Scientist: The target is acylphosphatase from an Elusimicrobiota bacterium.

Target sequence: MGETLICVRIIVKGRVQGIGYRWFVQEIAQQENICGYVKNNIDGSVEIVAESYQKTNIDRFIQRIKTEHDYAIIKDIEVQPLPPKNYKNFKILF

Starting minibinder: NKEKKEKRFIKYIKLQKKEIKEFMKIAVKTGDEEAIDLLYIELRDSVEVIKKLKKKSPNNKDVKKLLKELEKQSKKFKKIIKKFKQ

This is the structural model for those sequences.
């Protein structure tokens, strides 16, 4: 059985800092079995690395972080593939 | 419903507040100027957001208490940043 670990970098732009968005993202990641990290960038965006063997989990994760924070205003989301790093949990970085 | 959404939002801000305090200690100790700036900006932004929430929910004691705590923490961080960057 050939499982392929999928890793993406996600950049979330809009009003996404100062509203607990990273903790919201970590909660969704835990529910969708996503490993990786989330951090704030100095330009006001939020950077997420999301890793899973299940592409459908990554797709659901992206949809949920886009729509389920009641106080975020999301203007754009960029997704790029990354080489897998075999993350073991989902961390908030500063 | 509105009350449930506010309670969840307050939970996230409380977790953020606690983690920012811990990471600021580390960032200052290691001289990480970018992290120091990002942590302060996020804390300051949280103060403004909770001020707006207090106006919408003036009788919510949790919002009142959280705002006081955030404002106190923000004042402390502002002093730390000025000392670090002089």
């Amino acid at each position: 059985m050939g499982e392929t670990l999928i890793c993406v970098r996600i950049i979330v732009k809009g009003r996404v800092q100062g509203i607990g968005y990273r903790w919201f993202v970590q909660e969704i990641a835990q529910q969708e079995n996503i490993c990786g990290y989330v951090k704030n960038n100095i330009d006001g965006s939020v950077e997420i690395v999301a890793e899973s063997y299940q592409k459908t989990n990554i797709d659901r994760f992206i949809q949920r972080i886009k729509t389920e924070h009641d106080y975020a205003i999301i203007k754009d989301i960029e997704v790029q593939p990354l080489p897998p790093k075999n993350y073991k949990n989902f961390k908030i970085l500063f | 419903n509105k009350e449930k959404k506010e309670k969840r939002f307050i939970k996230y801000i409380k977790l953020q507040k606690k983690e920012i305090k811990e990471f600021m200690k580390i960032a200052v100790k290691t001289g990480d100027e970018e992290a120091i700036d990002l942590l302060y900006i996020e804390l300051r932004d949280s103060v403004e957001v909770i001020k707006k929430l207090k106006k919408k929910s003036p009788n919510n004691k949790d919002v009142k208490k959280l705002l006081k705590e955030l404002e106190k923490q923000s004042k402390k961080f502002k002093k730390i940043i000025k000392k670090f960057k002089q």

Nothing here has been made or tested; the structures and binding effects are all predictions.

The first round changes V to L at position 49, in the binder's second helix. Is that an improvement?

Colleague: No, the prediction is a regression. Valine and leucine both rest against the target's I19, so the longer side chain finds no new partner. The contacts don't explain the decline, and the starting design remains the running best.

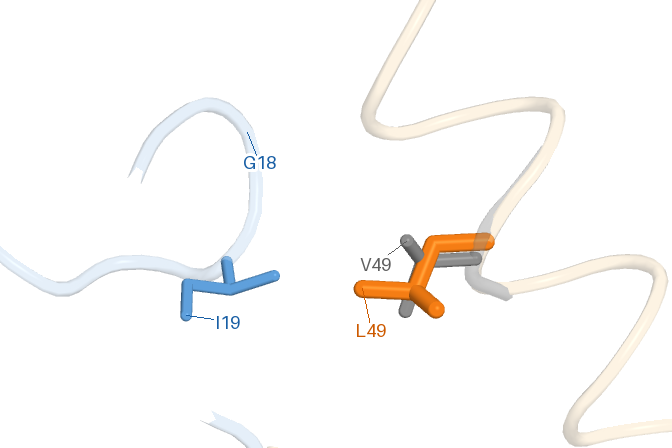
V to L at position 49 near target G18 and I19, with the old side chain gray, the new one orange and target residues blue. In every panel, a dashed line is a polar contact in that particular model; the text goes by what most predictions agree on, which may be fewer bonds.

Scientist: Up, down or flat: binding after F to W at position 23, in the first helix?

Colleague: Predicted up. Phenylalanine touches only the target's F94, whereas tryptophan also reaches target R22, W23, I92 and L93. Its broader ring probably buries more of this largely hydrophobic patch. The replacement joins the running best.

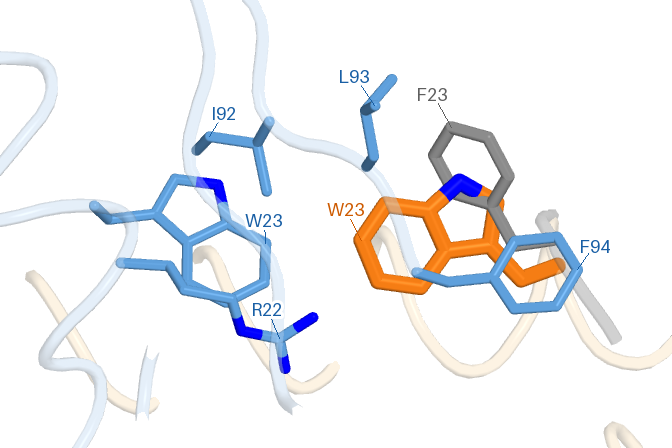
F to W at position 23, with target R22, W23, I92, L93 and F94.

Scientist: Does L to Y at position 53, in the second helix, compromise recognition?

Colleague: Yes, severely, according to the prediction. Leucine lies against the target's Y71, and with tyrosine no reliable bound arrangement emerges. A rigid ring with a polar tip may not fit there, though that is only an inference. Leucine stays.

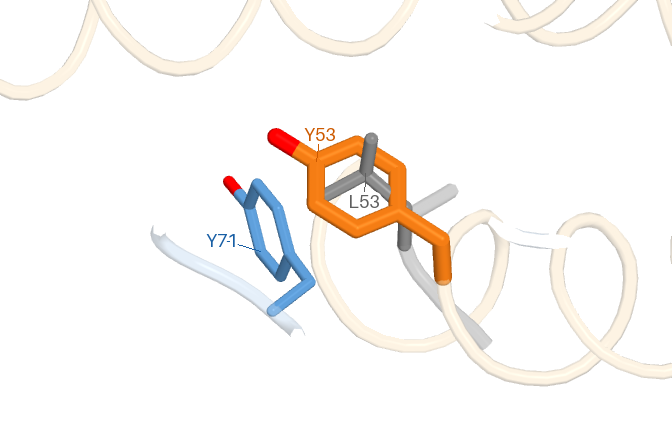
L to Y at position 53, with target Y71.

Scientist: Should I prioritize F to W at position 9, in the first helix?

Colleague: No, predicted binding falls steeply. Phenylalanine nestles among target I19, H69 and Y71, while the tryptophan variant cannot be placed with confidence. The same replacement helps at binder position 23, so this site presumably has less room.

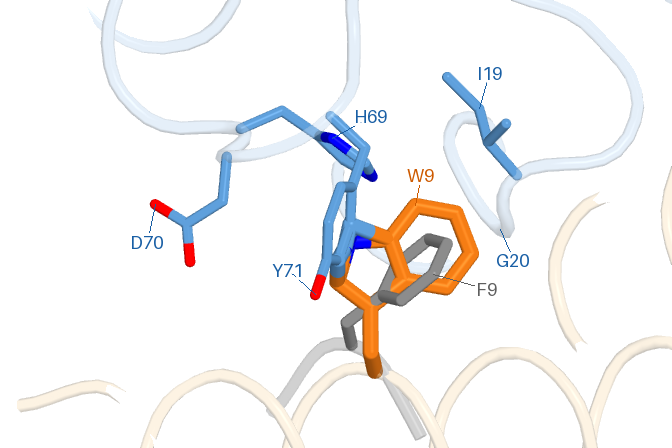
F to W at position 9, with target I19, G20, H69, D70 and Y71.

Scientist: Is L to R at position 38, in the second helix, likely to gain or lose affinity?

Colleague: It is predicted to lose affinity. Arginine still touches the target's I42, but a charged group is probably a poorer neighbor for isoleucine than leucine is. Elsewhere, binder Q16 loses target G18, and binder W23 loses target R22 and W23.

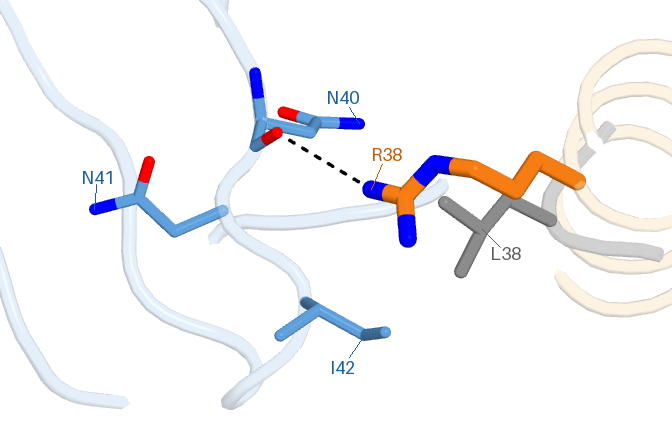
L to R at position 38, with target N40, N41 and I42.

Scientist: Suppose we had K to R at position 5, early in the first helix. Would the binder be poorer?

Colleague: No, it is predicted to be about as good as before. Lysine touches the target's D70, and arginine adds a salt bridge to it, while binder W23 slips off target L93. An exposed charge pair may be worth little when water competes for both partners. The running best keeps lysine.

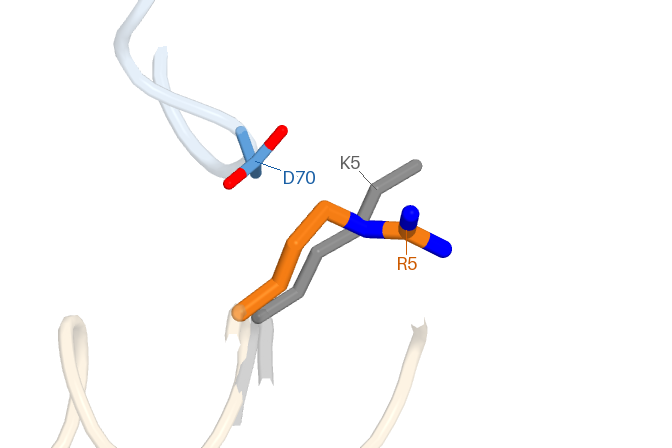
K to R at position 5, with target D70.

Scientist: The next round combines Y to R at position 12 with Q to E at position 16, both in the first helix. An improvement?

Colleague: No, a large predicted regression, with no trustworthy model of the complex. Binder Y12 normally covers target G20, W23 and F24 and hydrogen bonds to E27. Binder Q16 touches target G18, G20 and W23 and hydrogen bonds to the G20 backbone. Putting charges into this closely packed region is plausibly costly, but the round cannot apportion blame.

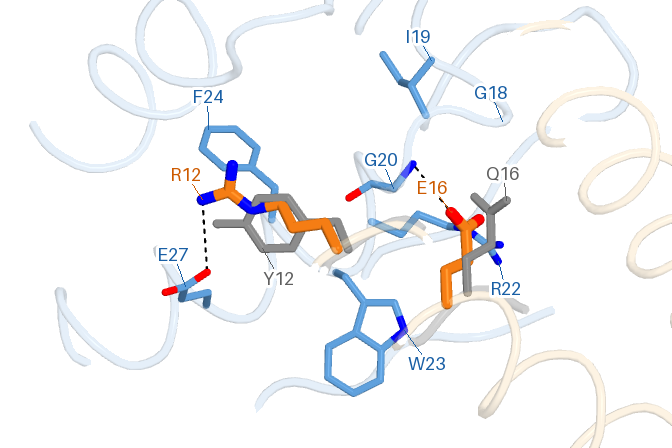
Y to R at position 12 and Q to E at position 16, with target G18 to G20, R22 to F24, and E27.

Scientist: Binding after W to Y at position 23: up, down or flat?

Colleague: Down, in the prediction. Tyrosine keeps only the target's F94, giving up R22, W23, I92 and L93, and binder A35 loses its contact with F94. Like phenylalanine, it seems too small to span the patch. Tryptophan stays.

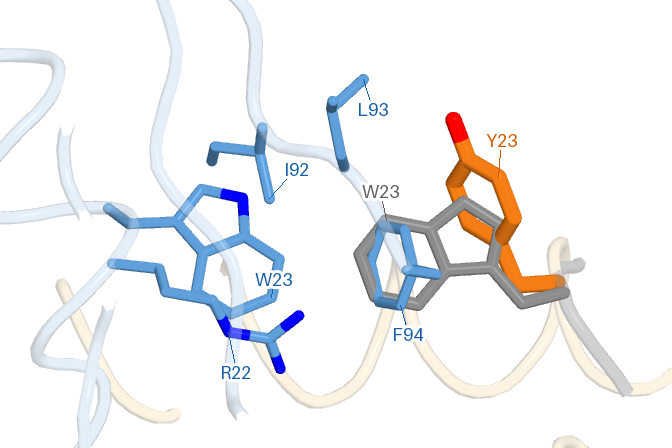
W to Y at position 23, with target R22, W23, I92, L93 and F94.

Scientist: Does K to A at position 5, with I to M at position 13, compromise recognition?

Colleague: Yes, predicted recognition suffers. Alanine still touches target D70, and methionine, further along the first helix, adds target G18 to isoleucine's contact with I19. However, binder W23 loses target R22, W23 and I92. That distant loss may outweigh the local gain, and either replacement could be responsible.

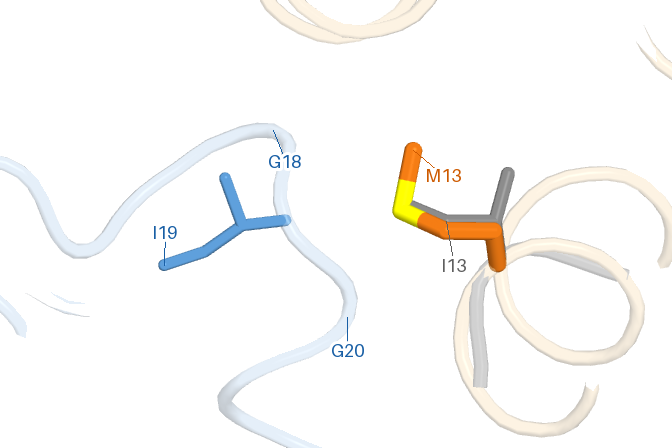
I to M at position 13, with target G18, I19 and G20.

Scientist: Should I prioritize D to L at position 45, in the second helix?

Colleague: Yes, predicted binding rises. Aspartate only grazes the target's G18, whereas leucine settles against Q17 in the same loop. Even a polar residue like glutamine offers carbons to pack against, and removing an unpaired charge may also help. The running best now carries W23 and L45.

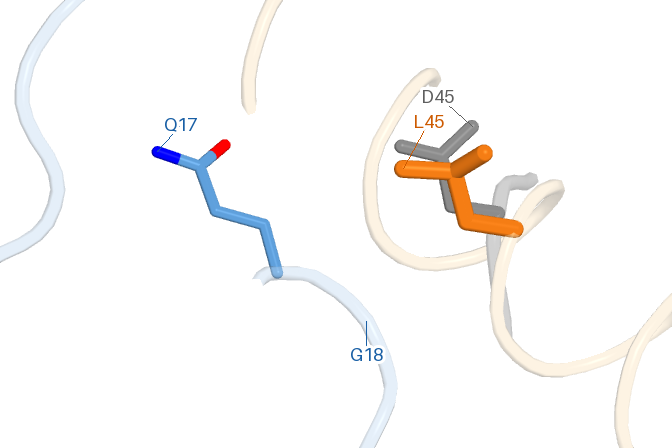
D to L at position 45, with target Q17 and G18.

Scientist: Assess E to D at position 19, in the first helix, together with V to F at position 49. Gain or loss?

Colleague: A predicted gain in affinity. Aspartate keeps glutamate's contact with the target's W23 and adds a hydrogen bond to it. Phenylalanine extends beyond target I19 to R15 and Y71, which neither valine nor leucine reaches. These additions apparently outweigh binder F9 losing target H69 and binder Q16 losing packing against target G18 and G20. Neither replacement can be credited alone, and both enter the running best.

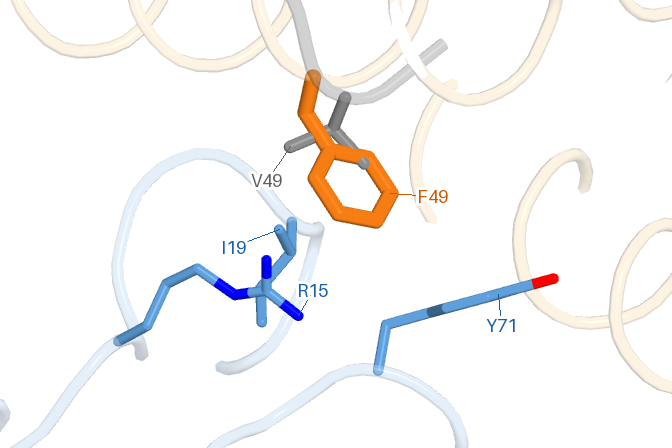
V to F at position 49, with target R15, I19 and Y71.

Scientist: Suppose Q to E at position 16 came on its own. Would that make a poorer binder?

Colleague: Yes, a poorer one by prediction. Contact with target W23 and the hydrogen bond to the G20 backbone both persist, and binder F9 regains target H69, so the contacts don't account for it. One possibility is the cost of partly burying a negative charge where a neutral amide serves.

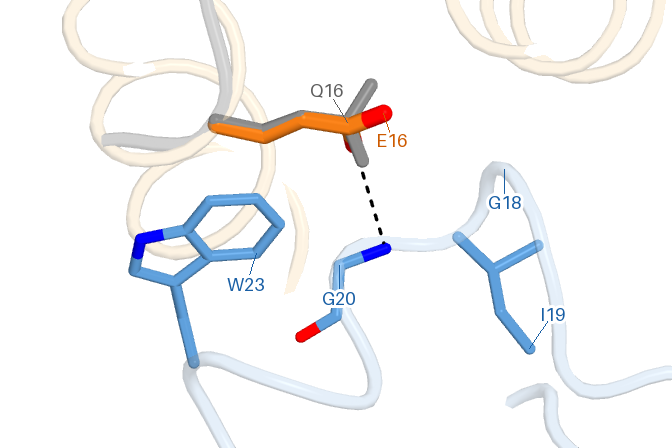
Q to E at position 16, with target G18, I19, G20 and W23.

Scientist: Does L to G at position 15, in the first helix, improve binding?

Colleague: No, it is a predicted regression. Leucine leans on the target's W23, which glycine hardly reaches, although binder W23 picks up target L93. Glycine removes hydrophobic cover and tends to loosen helices, and both effects could matter.

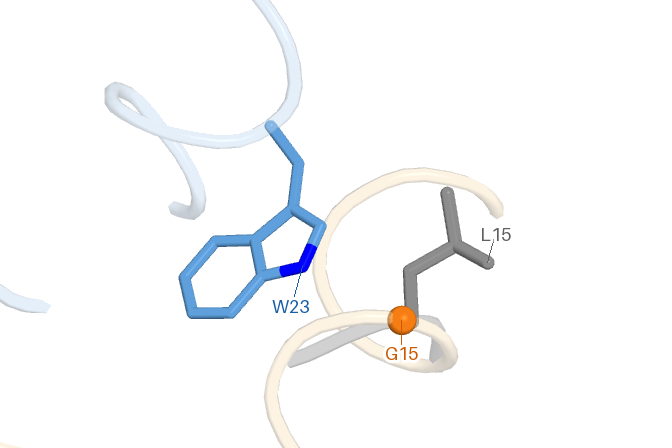
L to G at position 15, with target W23.

Scientist: What about S to A at position 46, in the second helix: up, down or flat?

Colleague: Computed binding goes down. Serine sits against the target's G18 and hydrogen bonds to its backbone. Alanine lacks the hydroxyl and only brushes that residue. Binder F9 regains target H69, but that apparently doesn't make up for the missing bond.

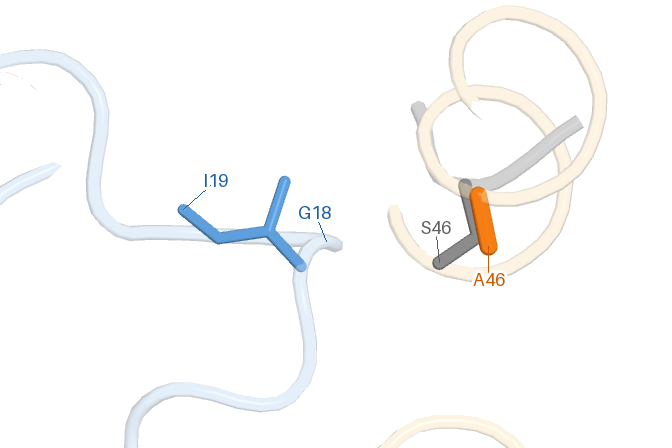
S to A at position 46, with target G18 and I19.

Scientist: Is recognition compromised by K to R at position 11 plus Q to E at position 16, both in the first helix?

Colleague: Yes, the prediction says so. Arginine preserves lysine's salt bridge to target E27. Glutamate touches target G18 and W23 but loses the hydrogen bond to the G20 backbone, while binder F9 regains target H69. Since E16 is unfavorable alone, it is the likelier cause; arginine's own effect is unresolved.

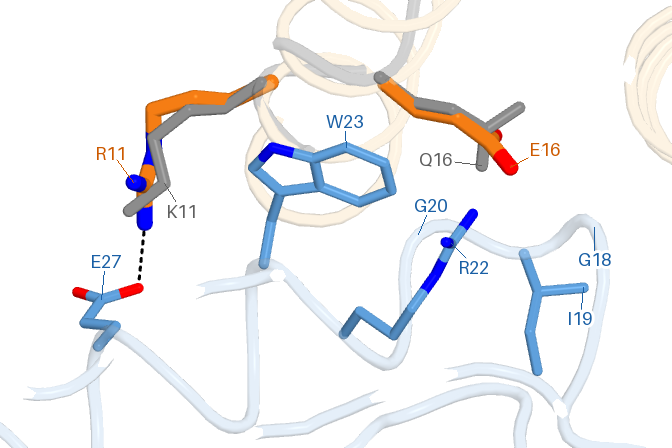
K to R at position 11 and Q to E at position 16, with target G18 to G20, R22, W23 and E27.

Scientist: Should I prioritize D to W at position 19 with S to T at position 46?

Colleague: There's no particular reason to; predicted binding is about unchanged. Tryptophan trades the hydrogen bond to target W23 for packing across R22, W23, I92 and F94, and threonine keeps the bond to the target's G18 backbone. Binder F9, Q16 and E42 gain contacts, but binder W23 loses target W23 and I92, and binder L45 loses target Q17. The two binder tryptophans may be competing for one patch. The running best keeps D19 and S46.

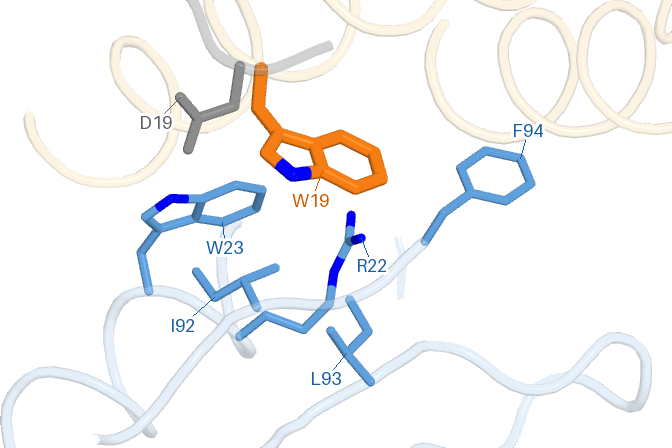
D to W at position 19, with target R22, W23, I92, L93 and F94.

Scientist: Would E to L at position 42, in the second helix, gain or lose affinity?

Colleague: It is expected to lose a great deal, and no convincing bound arrangement appears. Glutamate forms a salt bridge with the target's R22 and a hydrogen bond with N40. Leucine can supply neither, which probably leaves those polar groups without a partner.

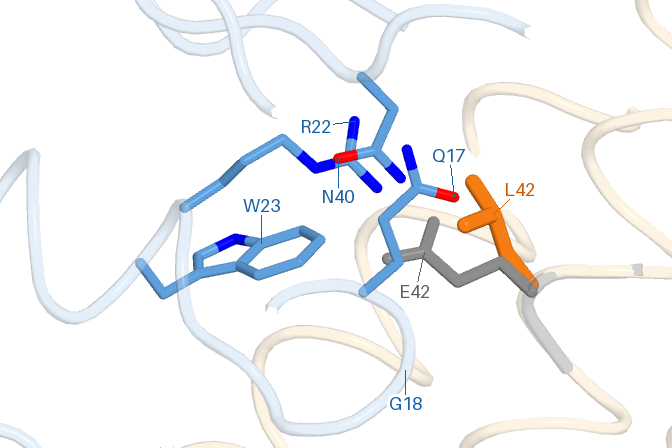
E to L at position 42, laid onto the earlier design's pose, with target Q17, G18, R22, W23 and N40.

Scientist: Suppose we had S to L at position 46. Would the binder be poorer?

Colleague: Yes, predicted to be poorer. Leucine loses the hydrogen bond to target G18 and scarcely touches it. Binder F9 regains target H69, but binder L38, E42 and L45 lose target I42, N40 and Q17, respectively. Together with alanine and threonine, this suggests a preference for a small side chain bearing a hydroxyl.

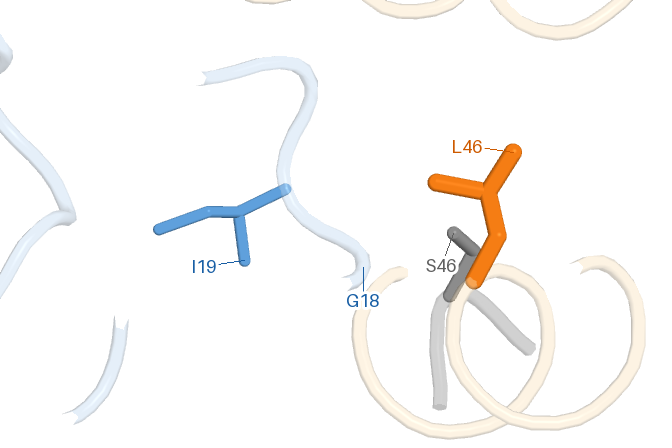
S to L at position 46, with target G18 and I19.

Scientist: Is I to F at position 26, in the first helix, with E to Q at position 42 an improvement?

Colleague: No, a large predicted regression. Isoleucine touches the target's F94, while phenylalanine finds no lasting partner. Glutamine loses the salt bridge to target R22 and the hydrogen bond to N40. Binder F9 and W23 also shed contacts, and binder K52 comes near the similarly charged target R15. The result fits a need for negative charge at position 42, although F26 may contribute.

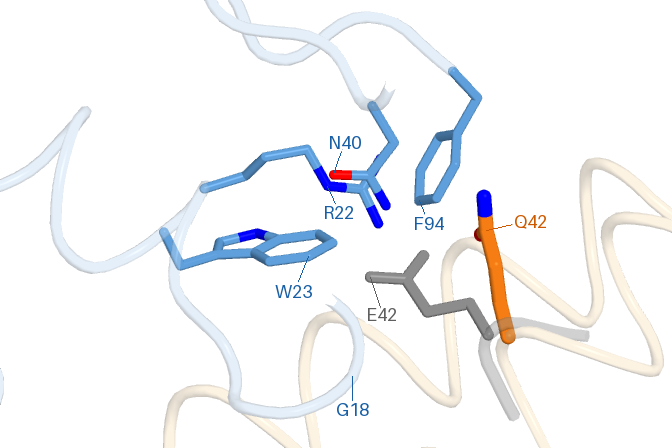
E to Q at position 42, with target G18, R22, W23, N40 and F94.

Scientist: Which design is best overall?

Colleague: The one carrying E to D at position 19, F to W at position 23, D to L at position 45 and V to F at position 49. It is predicted to bind far better than the start, with a confidently modelled interface.

Final sequence: NKEKKEKRFIKYIKLQKKDIKEWMKIAVKTGDEEAIDLLYIELRLSVEFIKKLKKKSPNNKDVKKLLKELEKQSKKFKKIIKKFKQ

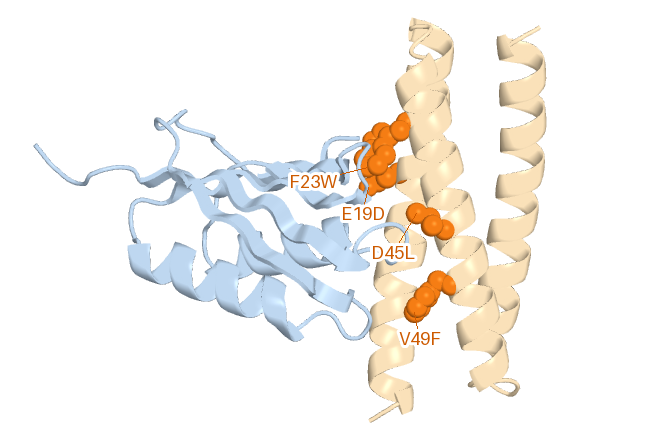
The whole final complex, with the target pale blue, the binder pale orange and side chains that differ from the start as orange spheres.

Scientist: So what does this target want from a binder?

Colleague: The predictions favor hydrophobic side chains sized to each site. Binder W23 spans target W23, I92 and F94, while binder Y12 and L15 also cover target W23. Binder F9, F49 and L53 gather around target I19 and Y71, with F49 supported only in combination with D19. Binder L38 meets target I42, and binder L45 meets target Q17.

They also favor specific polar partners: an acid at binder position 42 for target R22 and N40, a neutral amide at 16 for the target's G20 backbone, and a small hydroxyl-bearing residue at 46 for its G18 backbone.

They argue against larger rings at binder positions 9 and 53, smaller rings at 23, glycine at 15, and charges at 16 or 38. An added contact is no guarantee of better predicted binding, especially when binder W23 loses its hold in exchange.